# Nanobody replacements against a Pseudoalteromonadaceae DUF1414 domain-containing protein

Target sequence, possibly one domain of the full protein: MPIISKYSNQEVEQIIAELLATLKKNNASAELSLMCLGNAASIIIKDNFPKQTREQIAESFSAALKDAAK

Starting nanobody (VHH) sequence: QVQLQESGGGLVQAGSSLRLACAATGSISSHSVMGWYRQAPGKQRGMVAIISSSGRSNYADSVKGRFTISRDNAKNTVYLQMNSLKPEDTATYYCHALVFAADYSFIRGSDYWGQGTQVTVSS

A model of the two together, with the target as the first chain:
């Protein structure tokens, strides 16, 4: 299922690598890592989207995460 | 490349109804969130109505009970039925889509805006 993103793969992969390196530097377990990333995602949604849209946005993101993690 | 095409705007008298449509051209994933925003002169763009691909909708308080958003996933089209229109509803209405999709194990995200359609409600 192709989707065209406005971000290059290289740009996204570099940011992901930095995030994961931060977790590794802090010796974060899998559950701590997910806790930190989940809270960061929640903060981003709250800071960038109107309150009335957040549930639908979280639904869409969660569904994509579920598909990607299979 | 996704493009959003709005239609259905116009000039109407207060109390009238209008139905806006927004058709997405190109590929939209099953996890998209589509909706309508509006901007009147001198004001910031504000959310009007939003609907997920599963059909869950929400509205700005100022339009609840008067506006209804619906979605036809087969046609990648979202609709806004606007009833009991008021002069305060006068604005440019923009269609918006936020798309998240898995590309194998990779999540991609993009958003798209339409060009806008004018709704003018005279007293």
């Amino acid at each position: 299922m192709p989707i065209i993103s406005k971000y290059s793969n290289q740009e996204v992969e570099q940011i992901i690598a930095e995030l994961l390196a931060t977790l590794k530097k802090n010796n974060a377990s899998a559950e701590l890592s997910l806790m930190c990333l989940g809270n960061a995602a929640s903060i981003i949604i709250k800071d960038n989207f109107p309150k009335q849209t957040r549930e639908q946005i979280a639904e869409s993101f969660s569904a994509a995460l579920k598909d990607a993690a299979k | 490349q996704v493009q959003l095409q709005e239609s259905g705007g116009g000039l109407v008298q207060a109390g009238s109804s209008l139905r806006l449509a927004c058709a997405a051209t190109g590929s939209i994933s099953s996890h998209s969130v589509m909706g309508w925003y509006r901007q009147a002169p001198g004001k910031q763009r504000g959310m009007v109505a939003i609907i997920s691909s599963s059909g869950r909708s929400n509205y700005a308080d100022s339009v609840k009970g008067r506006f209804t958003i619906s979605r036809d996933n087969a046609k990648n089209t979202v609709y806004l039925q606007m009833n009991s229109l008021k002069p305060e509803d006068t604005a440019t209405y923009y269609c918006h889509a936020l798309v998240f999709a898995a590309d194998y194990s990779f999540i991609r995200g993009s958003d798209y805006w339409g060009q806008g359609t004018q709704v003018t409600v005279s007293s």

The site on this DUF1414 protein comprised a helix from Gln52 to Ala68, the preceding loop residues Phe49 and Pro50, and an N-terminal loop and helix spanning Pro2 to Ile16. Numbering is sequential along each chain and follows no antibody scheme.

All structures and binding outcomes were computed, and none came from measurement. Each trial made two binder replacements in the incumbent, the best design up to that point, and was compared with it.

## Trial 1: His31Arg and Ile107Pro

In CDR1, His31 lay against target Ala63 and Ala64 and hydrogen-bonded to Ser60 and Asp67. In CDR3, Ile107 touched target Ala64, Leu65 and Ala68. The variant was predicted to bind far worse. No reliable pose emerged, though proline may have distorted CDR3, or arginine fitted the alanine-rich surface poorly.

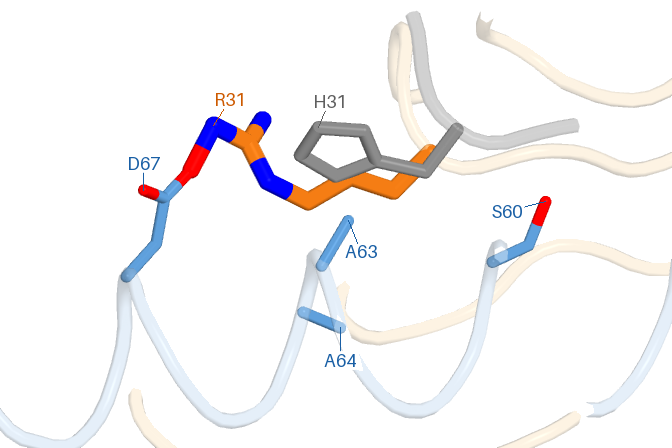
His31Arg beside target Ser60, Ala63, Ala64 and Asp67, with the old side chain gray, the new one orange and target residues blue. Each close-up shows one of several predicted models, with close polar atoms joined by dashes; the text follows the consensus of the predictions, so the two can differ.

## Trial 2: Phe100Lys and Ser105Thr

Within CDR3, Phe100 rested on target Ser60 and Phe61, while Ser105 grazed target Ala68. Predicted binding was far worse, and the binder could not be placed with confidence. Putting a charge into a largely nonpolar contact was a plausible cause.

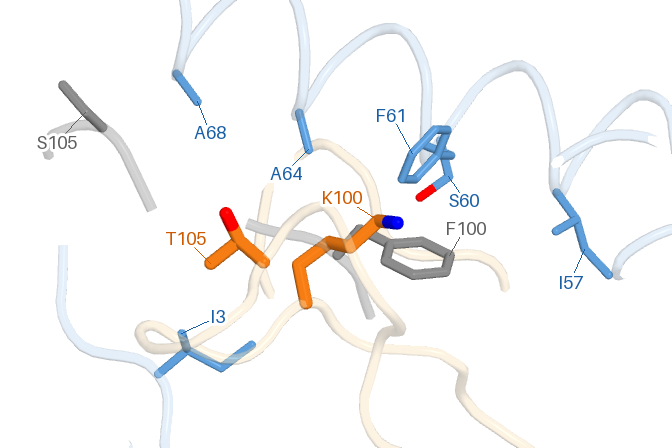
Phe100Lys and Ser105Thr laid onto the earlier design's pose, near target Ser60, Phe61 and Ala68.

## Trial 3: Asn58Pro and Leu98Ile

Asn58 in CDR2 touched target Gln52 and hydrogen-bonded to its backbone; Leu98 in CDR3 met target Phe49 and Ile57. This pair was predicted to bind worse. Ile98 kept both partners, while Pro58 touched target Gln52 and Gln56 without the hydrogen bond. Binder Ser52 also lost its bond to target Glu59, suggesting a disturbed CDR2.

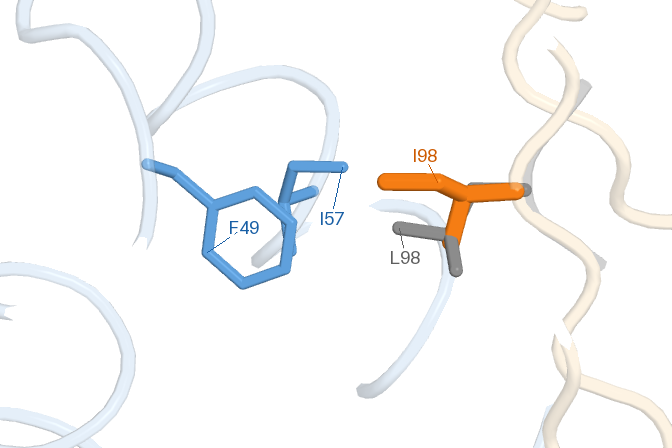
Leu98Ile beside target Phe49 and Ile57.

## Trial 4: Arg56Ser and Ser105Gly

Arg56 in CDR2 formed salt bridges with target Glu55 and Glu59, and Ser105 brushed target Ala68. The variant was predicted to bind better and became the incumbent. Ser56 hydrogen-bonded to target Gln56, Gly105 stayed peripheral, and binder Val33 reached target Ile57. Smaller side chains may have allowed a closer fit that outweighed the salt bridges.

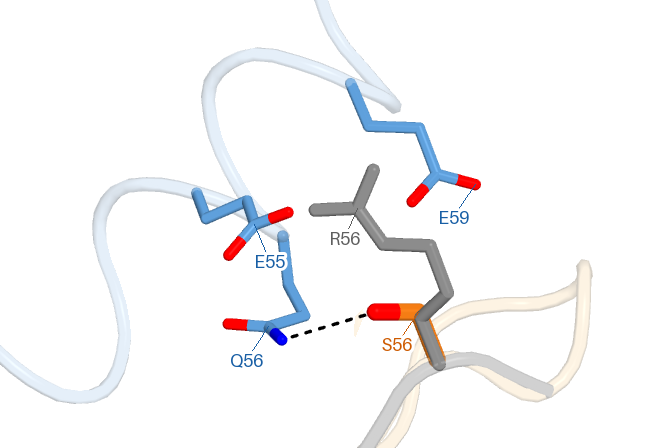
Arg56Ser beside target Glu55, Gln56 and Glu59.

## Trial 5: Ser52Asn and Leu98Asn

Ser52 in CDR2 touched target Gln56 and hydrogen-bonded to Glu59; Leu98 lay against target Phe49 and Ile57. Binding was predicted to be worse. Asn52 kept only the hydrogen bond, Asn98 lost target Phe49, and binder Ser54 lost its bond to target Glu59. A polar amide at 98 probably suited the hydrophobic patch poorly.

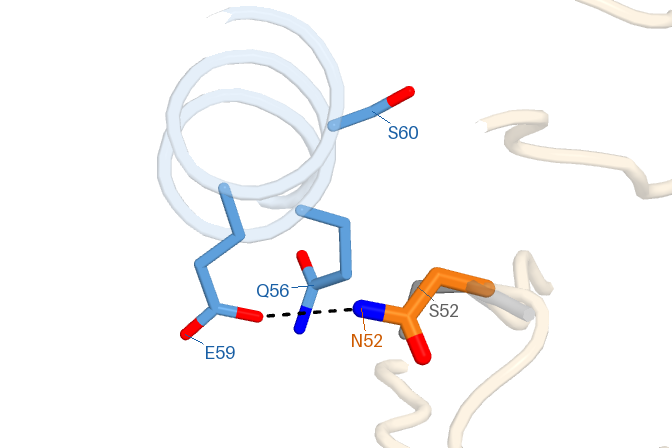
Ser52Asn near target Gln56, Glu59 and Ser60.

## Trial 6: Ala102Lys and Ile107Tyr

Ala102 in CDR3 sat against target Asp67 and Ala68, and Ile107 covered target Ala64, Leu65 and Ala68. The prediction was for far worse binding, with no dependable pose. Both replacements added bulk, which may have crowded the end of the target helix.

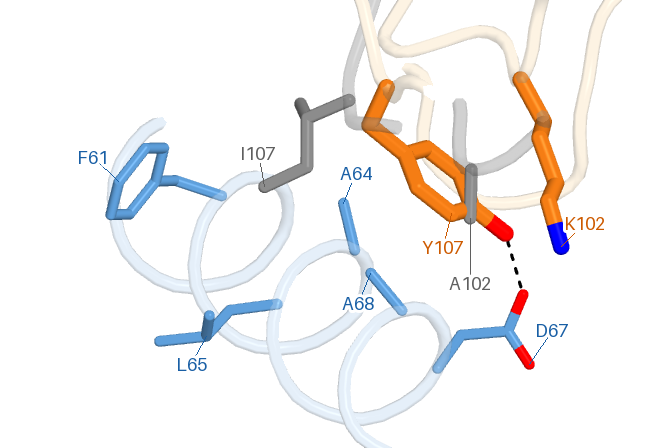
Ile107Tyr and Ala102Lys near target Ala64, Leu65, Asp67 and Ala68.

## Trial 7: Phe100Ser and Gly109Tyr

Phe100 contacted target Ser60 and Phe61, while Gly109 in CDR3 skimmed target Ser5 and Tyr7. This design was predicted to bind far worse. Ser100 hydrogen-bonded to target Ser60 and Tyr109 reached target Phe61, but binder Leu98 left target Phe49 and Ile57. The new ring apparently could not substitute for the original hydrophobic packing.

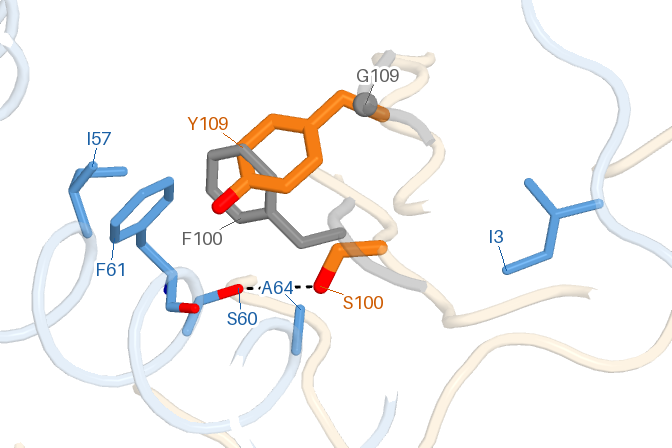
Phe100Ser and Gly109Tyr near target Ile57, Ser60 and Phe61.

## Trial 8: His31Ile and Phe100Ile

His31 touched target Ala63 and Ala64 and hydrogen-bonded to Asp67; Phe100 met target Ser60 and Phe61. With isoleucine at both positions, predicted binding was far worse and the pose uncertain. Isoleucine offers neither a flat ring nor a side-chain hydrogen bond, and either loss could have mattered.

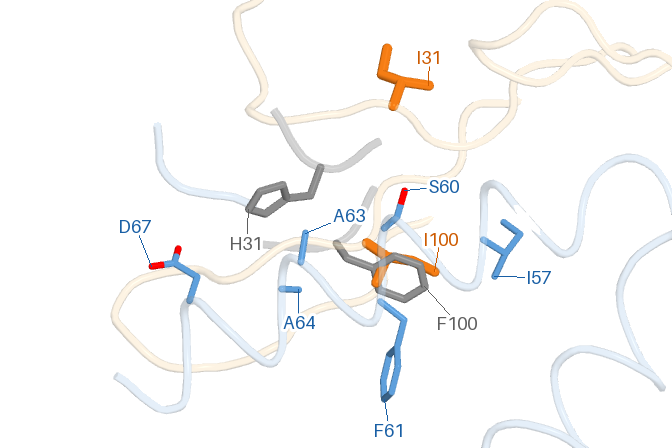
Phe100Ile and His31Ile near target Ser60, Phe61, Ala64 and Asp67.

## Trial 9: Ser56Ile and Asp103Ala

Ser56 hydrogen-bonded to target Gln56, and Asp103 in CDR3 lightly touched target Pro2. The variant was predicted to bind worse. Ile56 met target Gln56 without that bond, Ala103 had no stable contact, and binder Val33 lost target Ile57. Together with trial 4, this suggested that position 56 preferred a small polar residue.

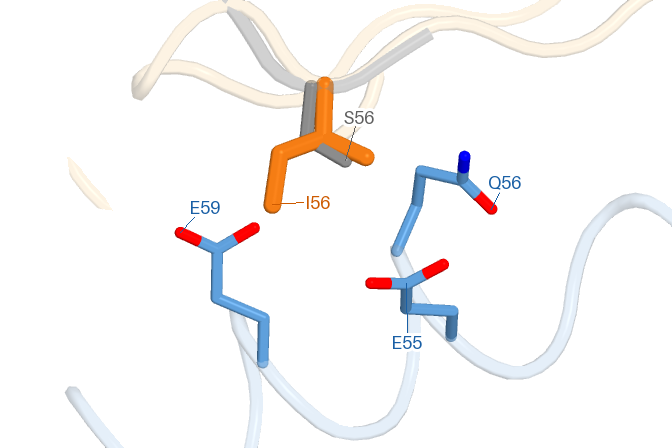
Ser56Ile beside target Glu55, Gln56 and Glu59.

## Trial 10: Ser57Asn and Asp111Phe

Ser57 in CDR2 grazed target Gln56, while Asp111 in CDR3 formed a salt bridge with target Lys6. Worse binding was predicted. Asn57 remained marginal, Phe111 found no lasting partner, and binder Val33 lost target Ile57. Removing the charge pair was the likeliest cost.

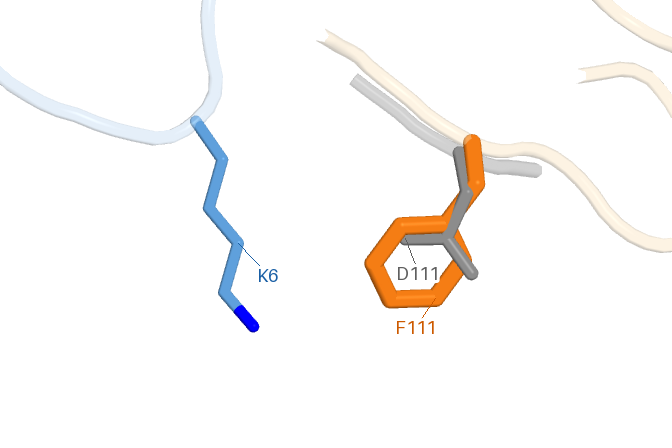
Asp111Phe with target Lys6.

## Trial 11: Ser52Thr and Ser53Thr

Ser52 touched target Gln56 and hydrogen-bonded to Glu59, whereas its neighbor Ser53 had no consistent contact. The variant was predicted to bind about as well as the incumbent, which was retained. Thr52 preserved both interactions and also rested against target Glu59, while Thr53 stayed uninvolved. Keeping the hydroxyl probably made the extra methyl group tolerable.

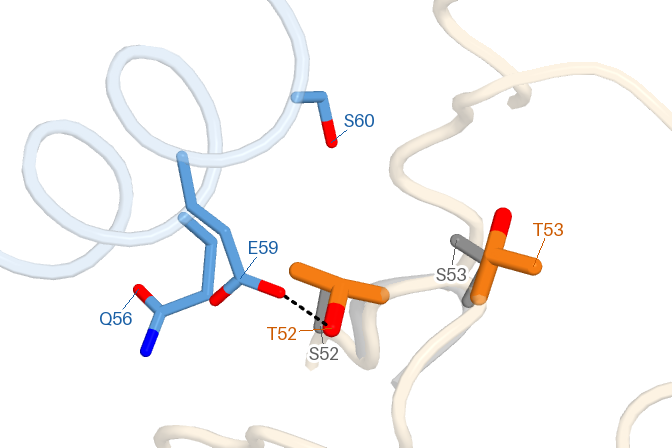
Ser52Thr and Ser53Thr near target Gln56, Glu59 and Ser60.

## Trial 12: Phe100Leu and Asp111Glu

Phe100 lay on target Ser60 and Phe61, and Asp111 paired with target Lys6. These conservative replacements made predicted binding worse. Leu100 kept both partners, but Glu111 lost the salt bridge despite its unchanged charge. That bridge may have depended on side-chain length, and leucine may have filled the ring's space incompletely.

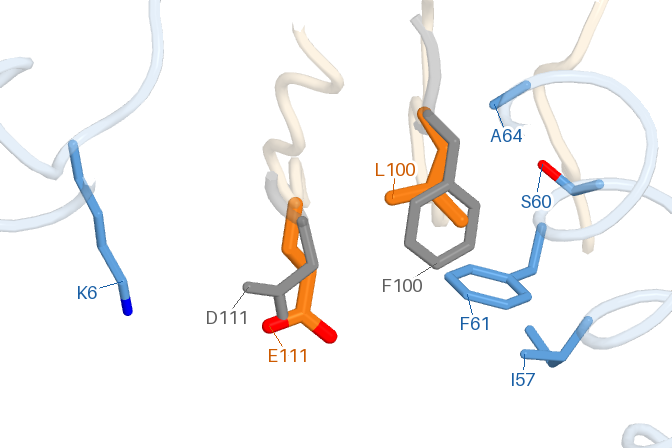
Phe100Leu and Asp111Glu with target Lys6, Ser60 and Phe61.

## Trial 13: Leu98Pro and Ser110Asp

Leu98 contacted target Phe49 and Ile57; Ser110 in CDR3 brushed target Ile4, Ser5 and Lys6. The resulting design was predicted to bind far worse. Pro98 lost target Phe49, and although Asp110 hydrogen-bonded to the backbone of target Lys6, binder Asp111 lost its salt bridge. Proline may have reshaped the base of CDR3, or the adjacent acids repelled each other.

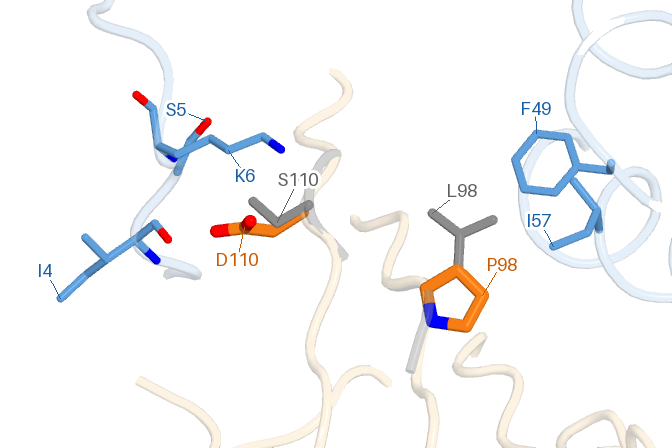
Leu98Pro and Ser110Asp with target Lys6, Phe49 and Ile57.

## Trial 14: Phe100Met and Ser110Trp

Phe100 touched target Ser60 and Phe61, while Ser110 skimmed the target's N-terminal loop. Binding was predicted to be far worse. Met100 retained only target Phe61, Trp110 leaned on target Ser5, and binder Leu98 lost target Phe49. Either the missing phenyl ring or tryptophan's bulk could have shifted CDR3.

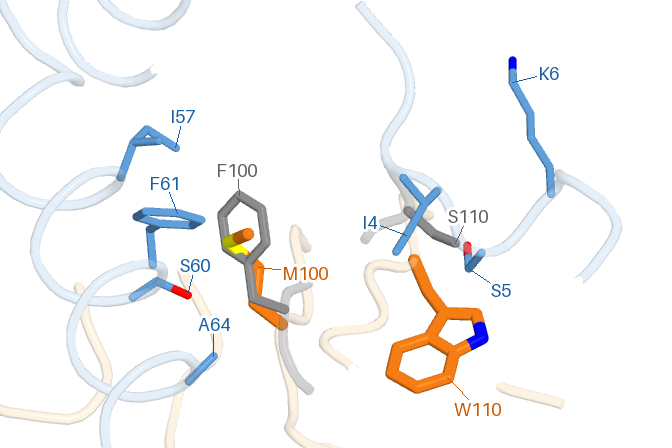
Phe100Met and Ser110Trp near target Ser5, Ser60 and Phe61.

## Trial 15: Ser54Arg and Asn58Leu

In CDR2, Ser54 hydrogen-bonded to target Glu59, and Asn58 to the backbone of target Gln52. The variant was predicted to bind far worse and had no trustworthy pose. Leucine's side chain could not supply asparagine's bond, and arginine may have been too long at 54 despite the nearby acid.

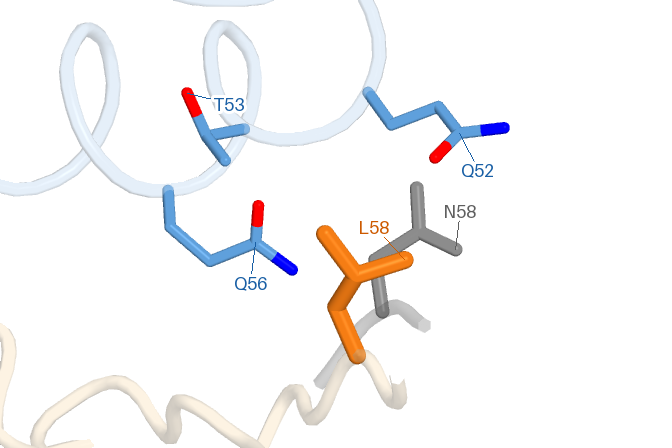
Asn58Leu near target Gln52, Thr53 and Gln56.

## Trial 16: Ile50His and Ser52Lys

Ile50 in CDR2 rested on target Thr53 and Gln56; Ser52 engaged target Gln56 and Glu59. Far worse binding was predicted. The complex could not be modelled reliably, but a polar ring and a long charged chain plausibly fitted poorly so close to the helix.

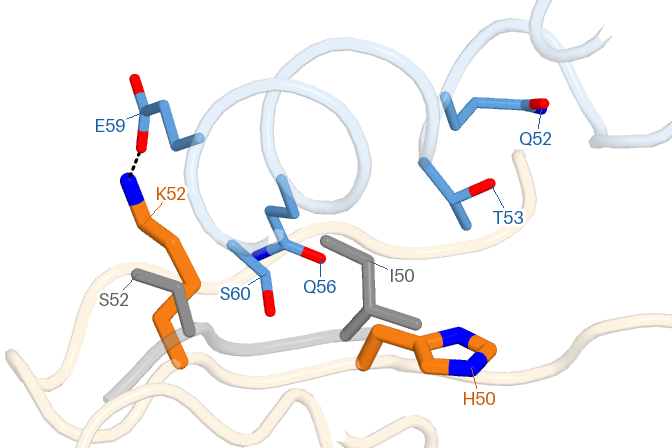
Ser52Lys and Ile50His near target Thr53, Gln56 and Glu59.

## Trial 17: Asn58Arg and Ala102Ser

Asn58 hydrogen-bonded to the backbone of target Gln52, and Ala102 touched target Asp67 and Ala68. This pair was predicted to bind far worse. Ser102 kept those neighbors, while Arg58 exchanged target Gln52 for a salt bridge with target Glu55. As trials 3 and 15 also suggested, asparagine's bond seemed hard to replace.

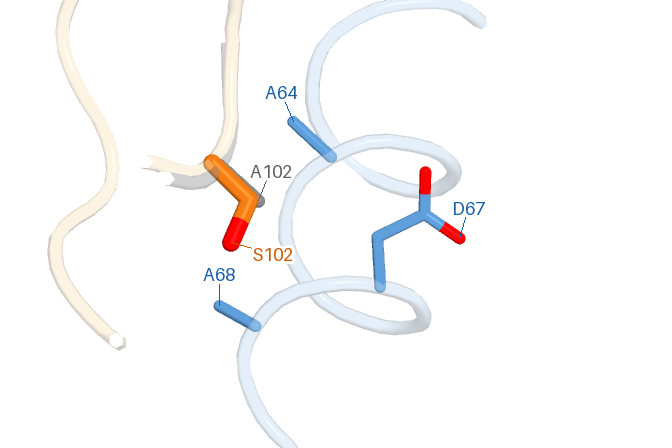
Ala102Ser beside target Ala64, Asp67 and Ala68.

## Trial 18: Ser30Gly and Gly109Ser

Ser30 in CDR1 had no stable contact, and Gly109 grazed target Ser5 and Tyr7. Predicted to bind better, this variant became the incumbent. Ser109 made a backbone hydrogen bond with target Ser5, framework Met47 reached target Pro50, and binder Phe100 reached target Ile57. These additions may explain the gain, although Gly30, still without a partner, could have contributed indirectly.

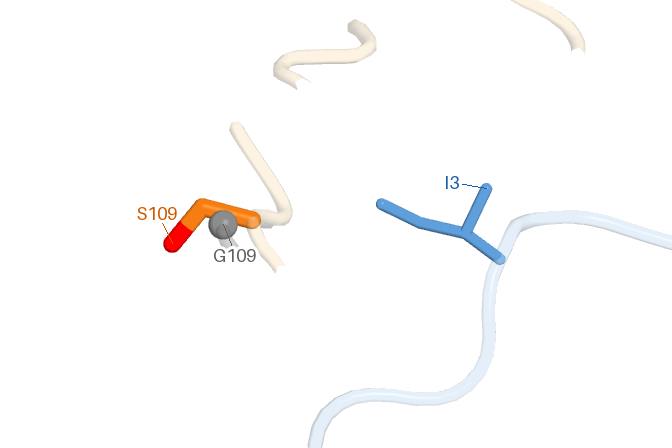
Gly109Ser with target Ile3.

## The resulting design

The best design came from trial 18 and carried Ser30Gly, Arg56Ser, Ser105Gly and Gly109Ser. It was predicted to bind far better than the starting nanobody, and its interface was modelled with moderate confidence.

Final sequence: QVQLQESGGGLVQAGSSLRLACAATGSISGHSVMGWYRQAPGKQRGMVAIISSSGSSNYADSVKGRFTISRDNAKNTVYLQMNSLKPEDTATYYCHALVFAADYGFIRSSDYWGQGTQVTVSS

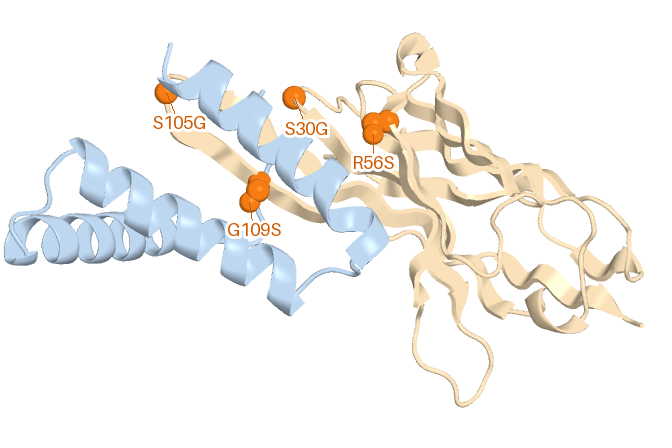
The whole final complex, with the target pale blue, the binder pale orange and side chains that differ from the start as orange spheres.

## What the target wanted from a binder

Because replacements came in pairs, preferences at single positions remained inferences. The predictions favored a hydrophobic CDR3 face: Leu98 against target Phe49 and Ile57, aromatic Phe100 against target Ile57, Ser60 and Phe61, and Ile107 against target Ala64, Leu65 and Ala68, with a small Ala102 alongside.

Around that face, they favored compact polar side chains. These were serine or threonine at 52 and serine at 54 for target Glu59, Ser56 for target Gln56, Asn58 for the backbone of target Gln52, and His31 for target Asp67. At the N-terminal loop, Ser109 suited target Ser5 and Asp111 suited target Lys6.

The predictions argued against proline at contact positions, any tested substitute for Phe100, and long basic residues in CDR2, even beside the target's glutamates. Both predicted gains came from serine and glycine replacements that left the hydrophobic residues in place.